# Fitting a nanobody to a Rap1a immunity protein domain

This site on a Rap1a immunity protein domain-containing protein from Azonexaceae posed a mixed chemical problem. Hydrophobic side chains and carboxylates shared one helix, and the neighbouring loop exposed its backbone, so a binder had to cover nonpolar surface while keeping polar groups satisfied. All structures and outcomes here were computed, and no binding was measured.

Target sequence: MKHLACLIALLLASSAHAYSGKELREDCQAAEAFFAQKKHTDPYDSVKSARCISYIAGFADGYAVGDYLSDKVGVKLNAFCLPAEGDMSFRLVRAVQAQLDRQPPNSSANTAATVAAALSNAFPCTETLERKK

Starting nanobody: QVQLVETGGGLVQAGGSLRLSCAASGNTFGGFVMGWYRQAPGKQRELVAAIFAFGATLYADSVQGRFTISRDNAKNAVYLQMNSLTPEDTAVYFCNAGRMGALDDDDEGNYWGQGTQVTVSS

Predicted complex (target, then binder):
Amino acid sequence: MKHLACLIALLLASSAHAYSGKELREDCQAAEAFFAQKKHTDPYDSVKSARCISYIAGFADGYAVGDYLSDKVGVKLNAFCLPAEGDMSFRLVRAVQAQLDRQPPNSSANTAATVAAALSNAFPCTETLERKK
Amino acid sequence: QVQLVETGGGLVQAGGSLRLSCAASGNTFGGFVMGWYRQAPGKQRELVAAIFAFGATLYADSVQGRFTISRDNAKNAVYLQMNSLTPEDTAVYFCNAGRMGALDDDDEGNYWGQGTQVTVSS
């Protein structure tokens, strides 16, 4: 019984799940409710809202670091351009929700790829395109 | 119009500490990569530390563990805490604000302060 209980505990402890598109959708609905209802409430006080915002923020910073480092070796990624002004967390959550609404509910798209598409669609680097003309 | 103003530079003995501040005006910098660069006489300007929109940081190897970059978006400010200073840290320190995605070297989306002198004497 002790060896079986240890094996069950090891199996349960090894059960890790990637952050899913369904979890992202639910969590970002909670974040949107915070933004819509209360200007004085910290959206990080809700576990679901904080998870949504933190995932998107971590994605944006991780990509920005990668873009910064790749530019040092002459590779420009130009995937998206964060806005200079405004409530950054609110705008990014809105962009992700818009992308999720365009996708089938059972989409097989990776969660990070969904966020990448959302930010690329909502915040294109139009400055680069205008300069080429 | 964005303006960056550095303060906190000066003369300090080796082993000492300084805290640099960069105040931004003209707009919010929520989406900018904020950075500190330095240039010693006769050398190229080099990155010291960068902080990204949501708090990720990068440091030059020569300052890792001694320097700490931080930002306060509510105050539109970025800081560099410099500890365990050595004479090799002597340089003019520049604050930088750059937009991610605007990767060209044009003035659009990339702003520099005037610089503040840091001198570390032995």

Numbering runs sequentially along each chain and follows no antibody scheme. At the start, the binder's CDR2 lay against the target helix, with the backbone of residues 53 to 56 hydrogen-bonded to target Asp61. CDR1 and CDR3 reached the target loop around Leu82 and Ala84. Each step was made on, and compared with, the best design so far, called the template.

## Step 1: p.Phe52Val

Binder Phe52, in CDR2, rested against target Ala64, Val65 and Tyr68. Per the model, p.Phe52Val probably lowered affinity sharply. No reliable complex emerged, suggesting that a short, branched side chain could not cover the helix as the ring had.

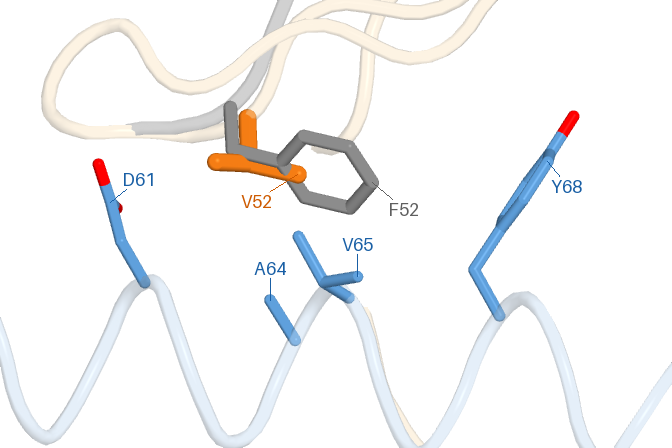
The p.Phe52Val site, with the old side chain gray, the new one orange, and target Asp61, Ala64, Val65 and Tyr68 blue. Dashes in these pictures mark polar contacts in a single prediction; the text goes by what most predictions agree on, which may be fewer bonds.

## Step 2: p.Thr28Arg, p.Phe52Ile and p.Asp106Glu

Isoleucine replaced the Phe52 ring, arginine replaced Thr28, which hydrogen-bonded to the backbone of target Ala84, and glutamate replaced Asp106, which had no regular partner. In summary, the prediction was a large setback. The binder could not be placed with confidence. Losing the ring was a plausible cause, although the three effects were not separated.

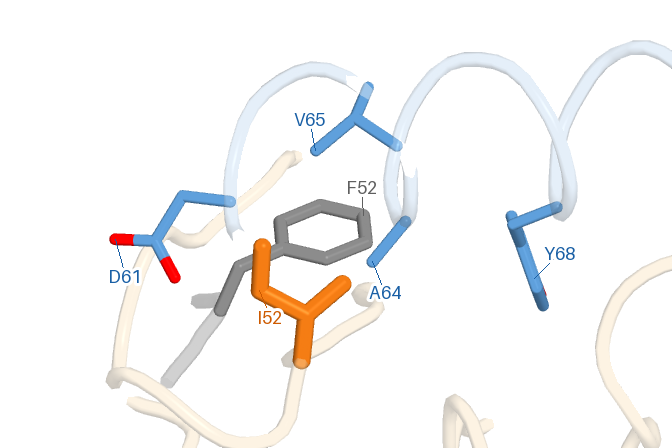
The p.Phe52Ile replacement beside target Ala64, Val65 and Tyr68.

## Step 3: p.Phe54His, p.Met100His and p.Asp106Trp

Binder Phe54 sat in a pocket of target Ala57, Ala60, Asp61, Met88 and Leu92, while binder Met100 touched target Ala64 and Phe80. Both became histidine, and the unengaged Asp106 became tryptophan. The upshot was much weaker predicted binding, with no settled pose. Polar imidazoles may have suited these largely nonpolar patches poorly.

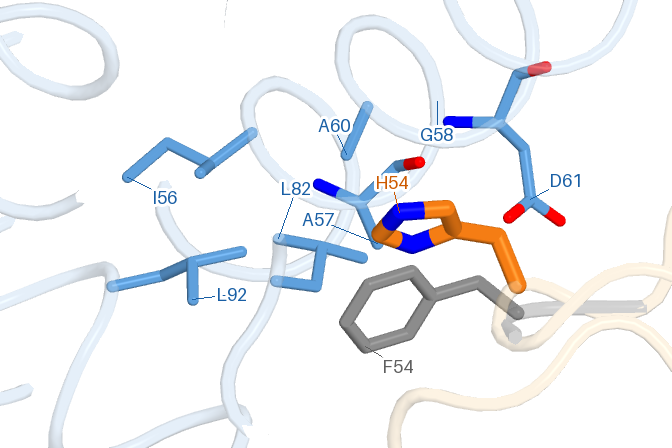
The p.Phe54His replacement among target Ala57, Ala60, Asp61 and Leu92.

## Step 4: p.Thr28Trp

Tryptophan replaced the CDR1 threonine that bonded to the backbone of target Ala84. Computationally, this binder bound comparably to the template, which was kept. The indole only grazed Ala84, and binder Phe32, Tyr37 and Leu58 lost contacts with target Ala84, Tyr68 and Leu69, respectively. Those interactions appeared to be dispensable here.

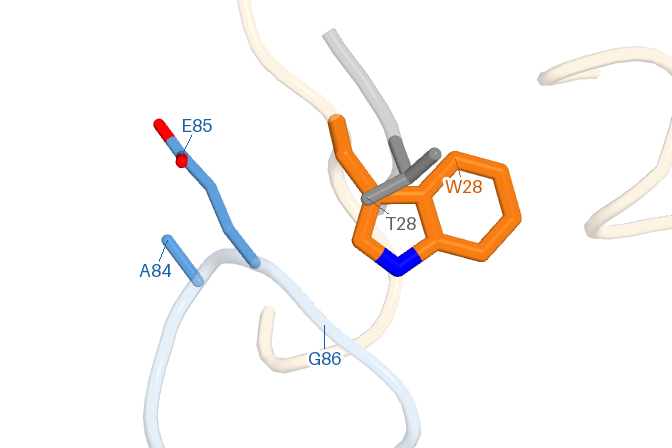
The p.Thr28Trp replacement near target Ala84, Glu85 and Gly86.

## Step 5: p.Thr28Ile

Isoleucine kept the branching of Thr28 but lacked a hydroxyl to offer target Ala84. Per the model, affinity probably did not change, and the template stayed. Ile28 made no lasting contact, but binder Gly31 gained a backbone hydrogen bond to target Pro83 and binder Arg99 settled against Ala84, perhaps in compensation.

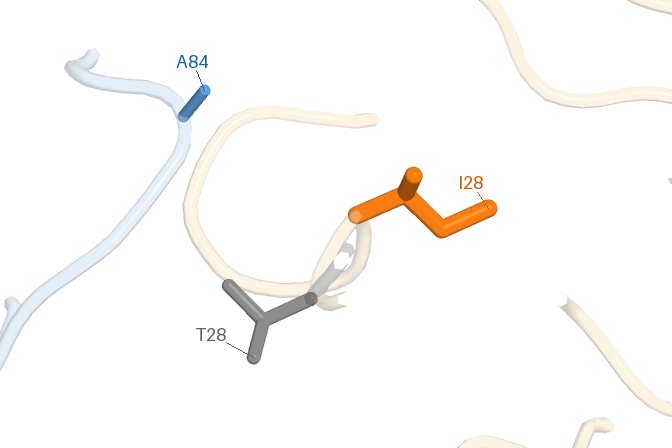
The p.Thr28Ile replacement beside target Ala84.

## Step 6: p.Phe52Val, p.Arg99Lys and p.Asp106Tyr

Valine again replaced Phe52 on the helix, now with tyrosine at the free Asp106 and lysine at Arg99, which bonded to the backbone of target Leu82. Taken together, these were a severe predicted setback. The pose was uncertain, and the valine alone had been enough to cause that in step 1.

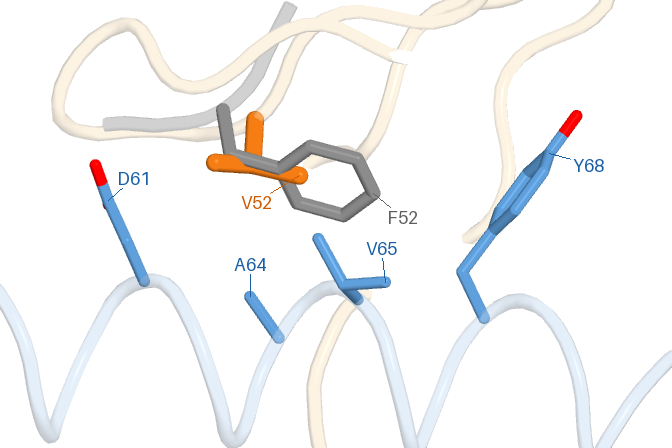
The p.Phe52Val replacement facing target Ala64, Val65 and Tyr68.

## Step 7: p.Asp104Trp

Binder Asp104, in CDR3, only brushed target Lys76. As it turned out, the tryptophan variant was predicted to bind about as well as the template, and it was not adopted. Trp104 lay against target Asp71 and Lys76, but covering charged side chains apparently offered little net benefit.

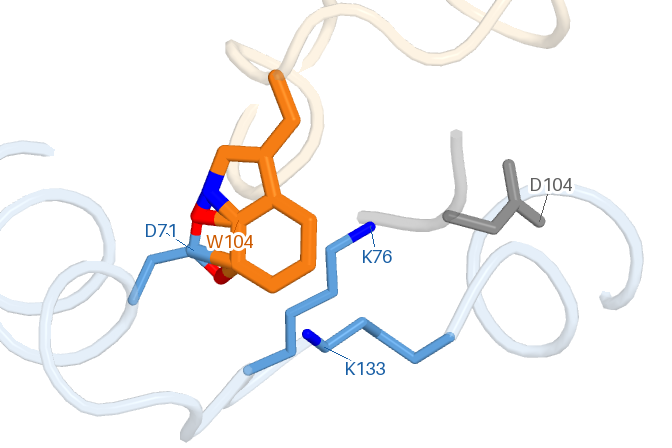
The p.Asp104Trp replacement with target Asp71, Lys76 and Lys133.

## Step 8: p.Gly31Lys

Binder Gly31 skimmed target Leu82, Pro83, Ala84 and Met88. Computationally, the binder carrying lysine there compared very unfavorably with the template and had no dependable pose. There was probably too little room for a long side chain, or CDR1 needed a backbone conformation that glycine adopts easily.

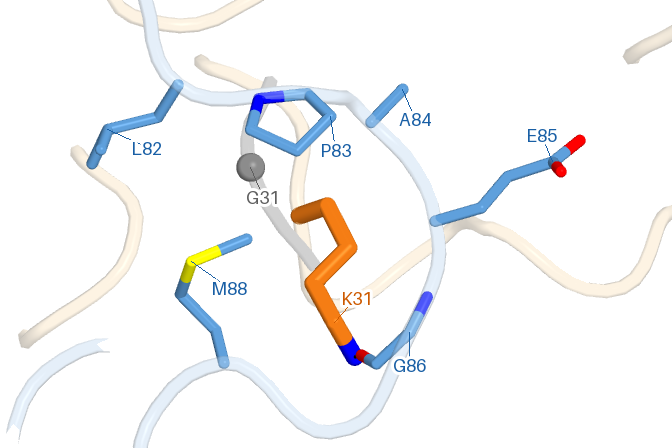
The p.Gly31Lys replacement by target Leu82, Pro83, Ala84 and Met88.

## Step 9: p.Phe52Glu, p.Ala53Leu and p.Leu58Met

Three CDR2 positions changed: the helix-covering Phe52 to glutamate, Ala53, whose backbone bonded to target Asp61, to leucine, and Leu58, which touched target Val65, Tyr68 and Leu69, to methionine. Per the model, affinity probably fell steeply. No convincing complex formed, and a carboxylate on the hydrophobic helix face was the likeliest culprit.

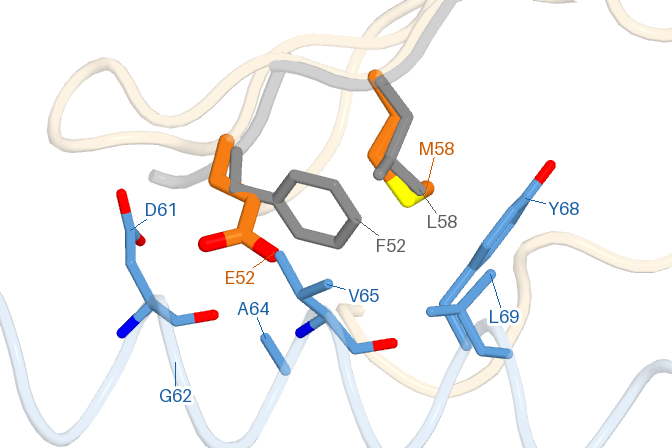
The p.Phe52Glu and p.Leu58Met replacements along target Ala64, Val65, Tyr68 and Leu69.

## Step 10: p.Phe54His, p.Leu103Arg and p.Asp106Gln

Histidine again replaced Phe54 in the pocket. Binder Leu103, lightly touching target Lys76 and Asn78, became arginine, and the binder's free Asp106 became glutamine. The predicted result, in short, was a major setback, with the pose unresolved. Sharing His54 with step 3 pointed to the pocket, though neither step isolated it.

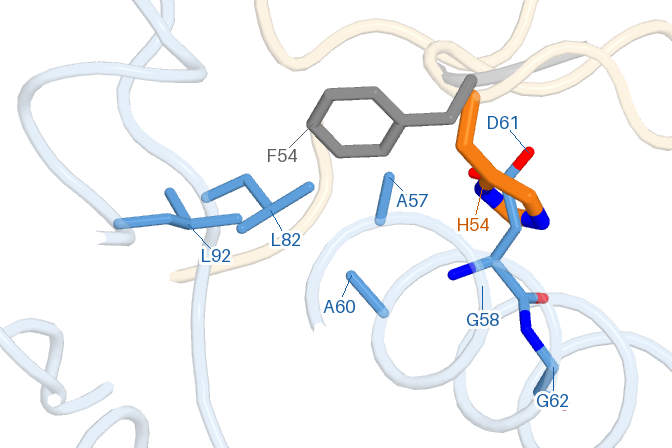
The p.Phe54His replacement near target Ala57, Asp61, Leu82 and Leu92.

## Step 11: p.Phe32Leu, p.Phe54Asp and p.Leu103Phe

Binder Phe32, which leaned on target Ala84, became leucine, the pocket-filling Phe54 became aspartate, and the peripheral Leu103 became phenylalanine. What came of it was far poorer predicted binding and no trustworthy pose. Burying a negative charge beside target Asp61 would be costly and may explain much of the loss.

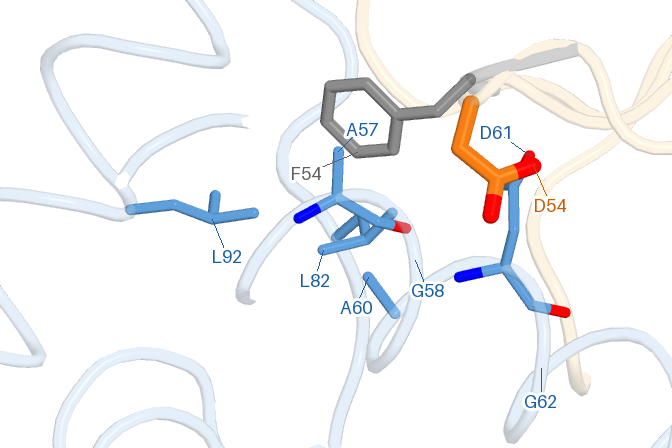
The p.Phe54Asp replacement near target Ala57, Asp61 and Leu92.

## Step 12: p.Phe54Leu, p.Met100Arg and p.Leu103Ser

Leucine replaced Phe54 in the pocket, arginine replaced Met100 against target Ala64 and Phe80, and serine replaced the binder's loosely engaged Leu103. Computationally, this variant bound better than the template and took its place.

Binder Arg100 formed salt bridges with target Asp67 and Asp71 and lay against Lys76. Leu54 kept contact with target Ala57, Asp61 and Met88, while Ser103 grazed target Thr126. Binder Gly31 gained a backbone bond to target Ala84, although binder Ala53 lost its bond to Asp61. Charge pairing was an attractive explanation, but no replacement was tested alone.

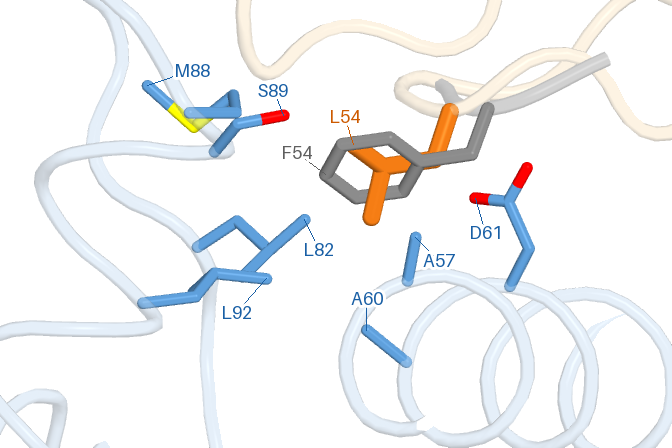
The p.Phe54Leu replacement among target Ala57, Asp61, Met88 and Leu92.

## Step 13: p.Gly98Leu

Binder Gly98, at the base of CDR3, had no persistent target contact. Per the model, p.Gly98Leu probably raised affinity, and it was carried forward. Leu98 met target Tyr68, as did binder Val33 and Ala50, while Leu47 let go. Binder Tyr37 gained a hydrogen bond to target Lys72. The leucine seemed to fill a gap in a hydrophobic cradle around the target's tyrosine.

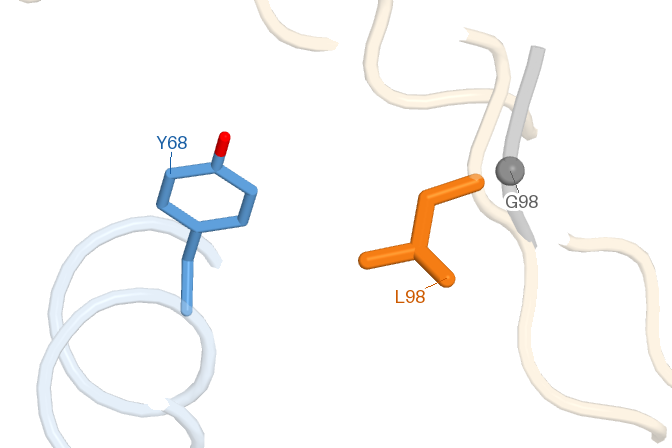
The p.Gly98Leu replacement beside target Tyr68.

## Step 14: p.Gly55Ala, p.Arg99Asn and p.Asp104Asn

Binder Gly55, a backbone partner of target Asp61, became alanine. Asparagine replaced both the free Asp104 and Arg99, which bonded to target Leu82 and lay over Pro83 and Ala84. On balance, the prediction was a setback. Ala55 kept its bond and Asn104 made only glancing contacts, while Asn99 scarcely reached the loop and binder Tyr37 lost target Lys72. The shorter side chain at 99 may have been responsible.

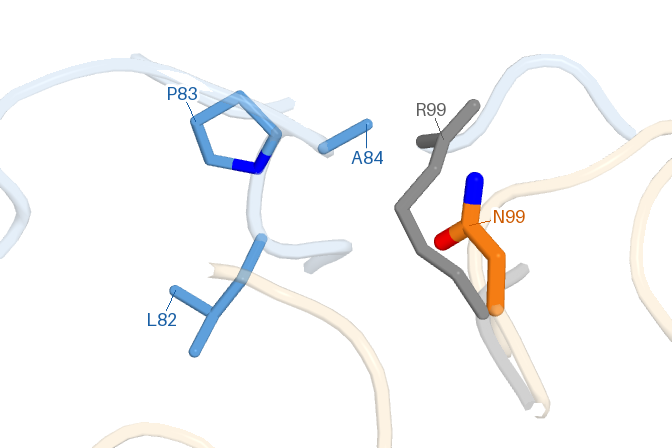
The p.Arg99Asn replacement by target Leu82, Pro83 and Ala84.

## Step 15: p.Leu54Trp

Tryptophan replaced binder Leu54, then in contact with target Ala57, Asp61, Met88 and Leu92. The upshot was much worse predicted binding. Yet Trp54 also reached target Ala60 and Leu82 and hydrogen-bonded to Ser89, so its own contacts did not explain the loss. Binder Gly30, Tyr37 and Ala50 lost interactions with target Ala84, Lys72 and Tyr68, respectively, hinting that the bulky indole shifted the wider interface.

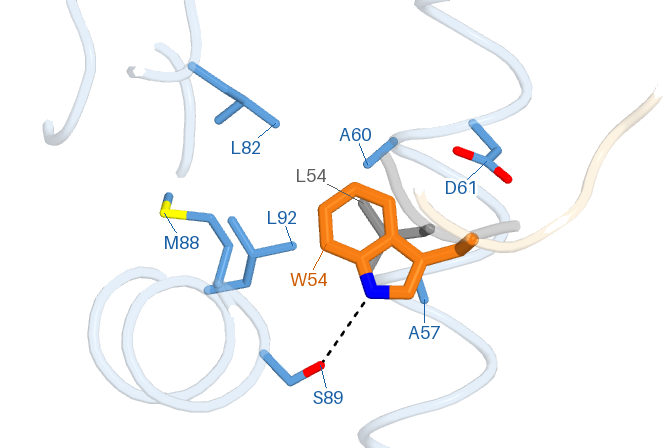
The p.Leu54Trp replacement among target Ala60, Leu82, Met88, Ser89 and Leu92.

## Step 16: p.Gly30Ser

Binder Gly30 shared a backbone hydrogen bond with target Ala84. Computationally, the serine variant bound much like the template, which was retained. Ser30 kept that bond and added one to the backbone of target Gly86, perhaps merely replacing a bond to water.

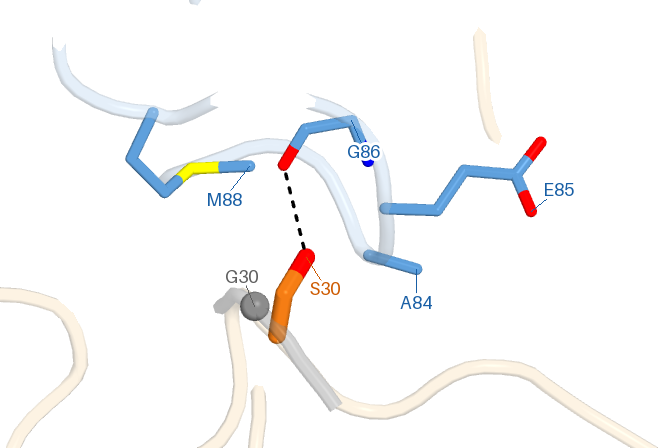
The p.Gly30Ser replacement near target Ala84, Glu85 and Gly86.

## Step 17: p.Phe29Tyr, p.Leu54Lys and p.Ser103Phe

Binder Phe29, just reaching target Ala84, became tyrosine, and Leu54 in the pocket became lysine. Phenylalanine replaced Ser103, which by then touched target Pro124 and shared a backbone bond with it. Per the model, affinity probably dropped heavily. The pose was indeterminate, plausibly because a charged amine was hard to bury even near target Asp61, though the other replacements may have contributed.

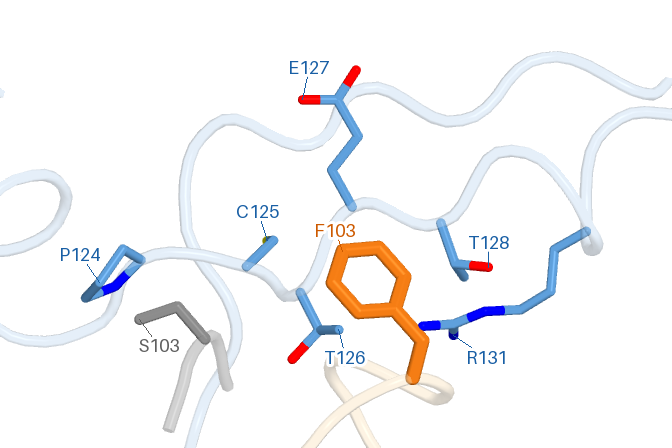
The p.Ser103Phe replacement by target Pro124, Thr126 and Arg131.

## Step 18: p.Ala53Arg, p.Leu54Phe and p.Asp104Ser

Binder Ala53, now only brushing target Asp61 and Leu82, became arginine, Leu54 in the pocket reverted to phenylalanine, and the free Asp104 became serine. Computationally, this binder compared favorably with the template and replaced it.

Arg53 hydrogen-bonded to the backbone of target Pro83 and Glu85, and its own backbone bonded to Asp61. Phe54 reached target Ala60 and Leu82, while Ser104 made little contact. Binder Arg100 and Ala102 gained hydrogen bonds to target loops, as binder residues 30 to 32 released target Ala84. Arg53 may have helped by bridging helix and loop, but its share was not isolated.

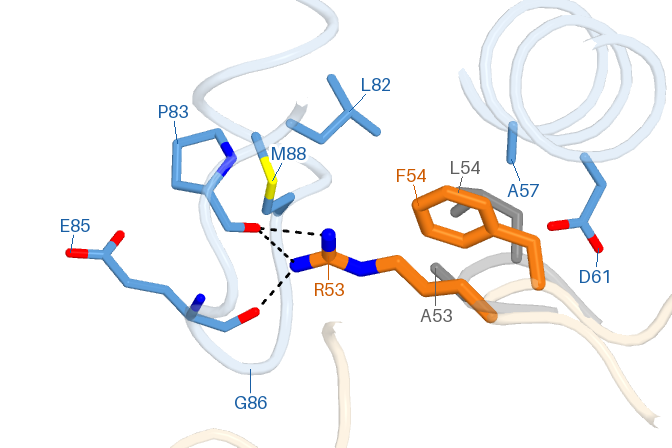
The p.Leu54Phe and p.Ala53Arg replacements with target Asp61, Leu82, Pro83 and Glu85.

## The resulting design

The step 18 design was the best overall, with a confidently modelled interface and far better predicted binding than the start. It carried p.Ala53Arg, p.Gly98Leu, p.Met100Arg, p.Leu103Ser and p.Asp104Ser.

Final nanobody: QVQLVETGGGLVQAGGSLRLSCAASGNTFGGFVMGWYRQAPGKQRELVAAIFRFGATLYADSVQGRFTISRDNAKNAVYLQMNSLTPEDTAVYFCNALRRGASSDDDEGNYWGQGTQVTVSS

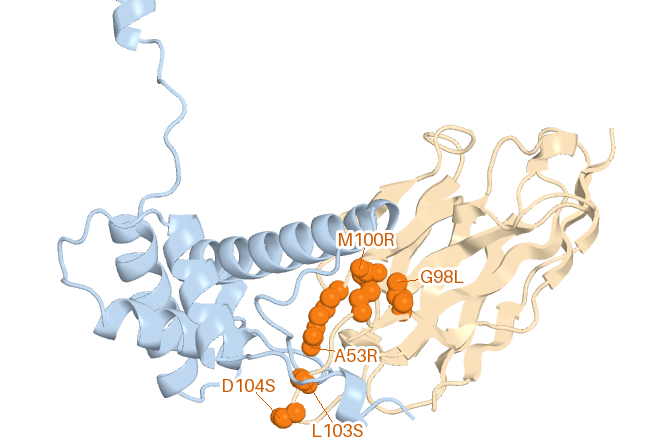
The final complex, with the target pale blue, the binder pale orange and side chains that differ from the start as orange spheres.

## What this target wants from a binder

The predictions favored hydrophobic cover for the target helix, with binder Phe52 and Leu58 over target Val65 and Tyr68, and binder Leu98 joining Val33 and Ala50 around that tyrosine. They favored phenylalanine or leucine at binder position 54, with the surrounding CDR2 backbone bonded to target Asp61.

Around this core, the favored design used binder arginines: at 100 for target Asp67 and Asp71, and at 53 and 99 for the target backbone from Leu82 to Glu85. The evidence for these came only from combined replacements. Binder positions 28, 30 and 104 tolerated the single replacements tried, without predicted gain.

The predictions argued against valine at binder position 52, lysine at 31 and tryptophan at 54, each tested alone, and less directly against polar or charged side chains at 52 and 54. They favored side chains that matched the local space and chemistry over those that simply touched more of the target.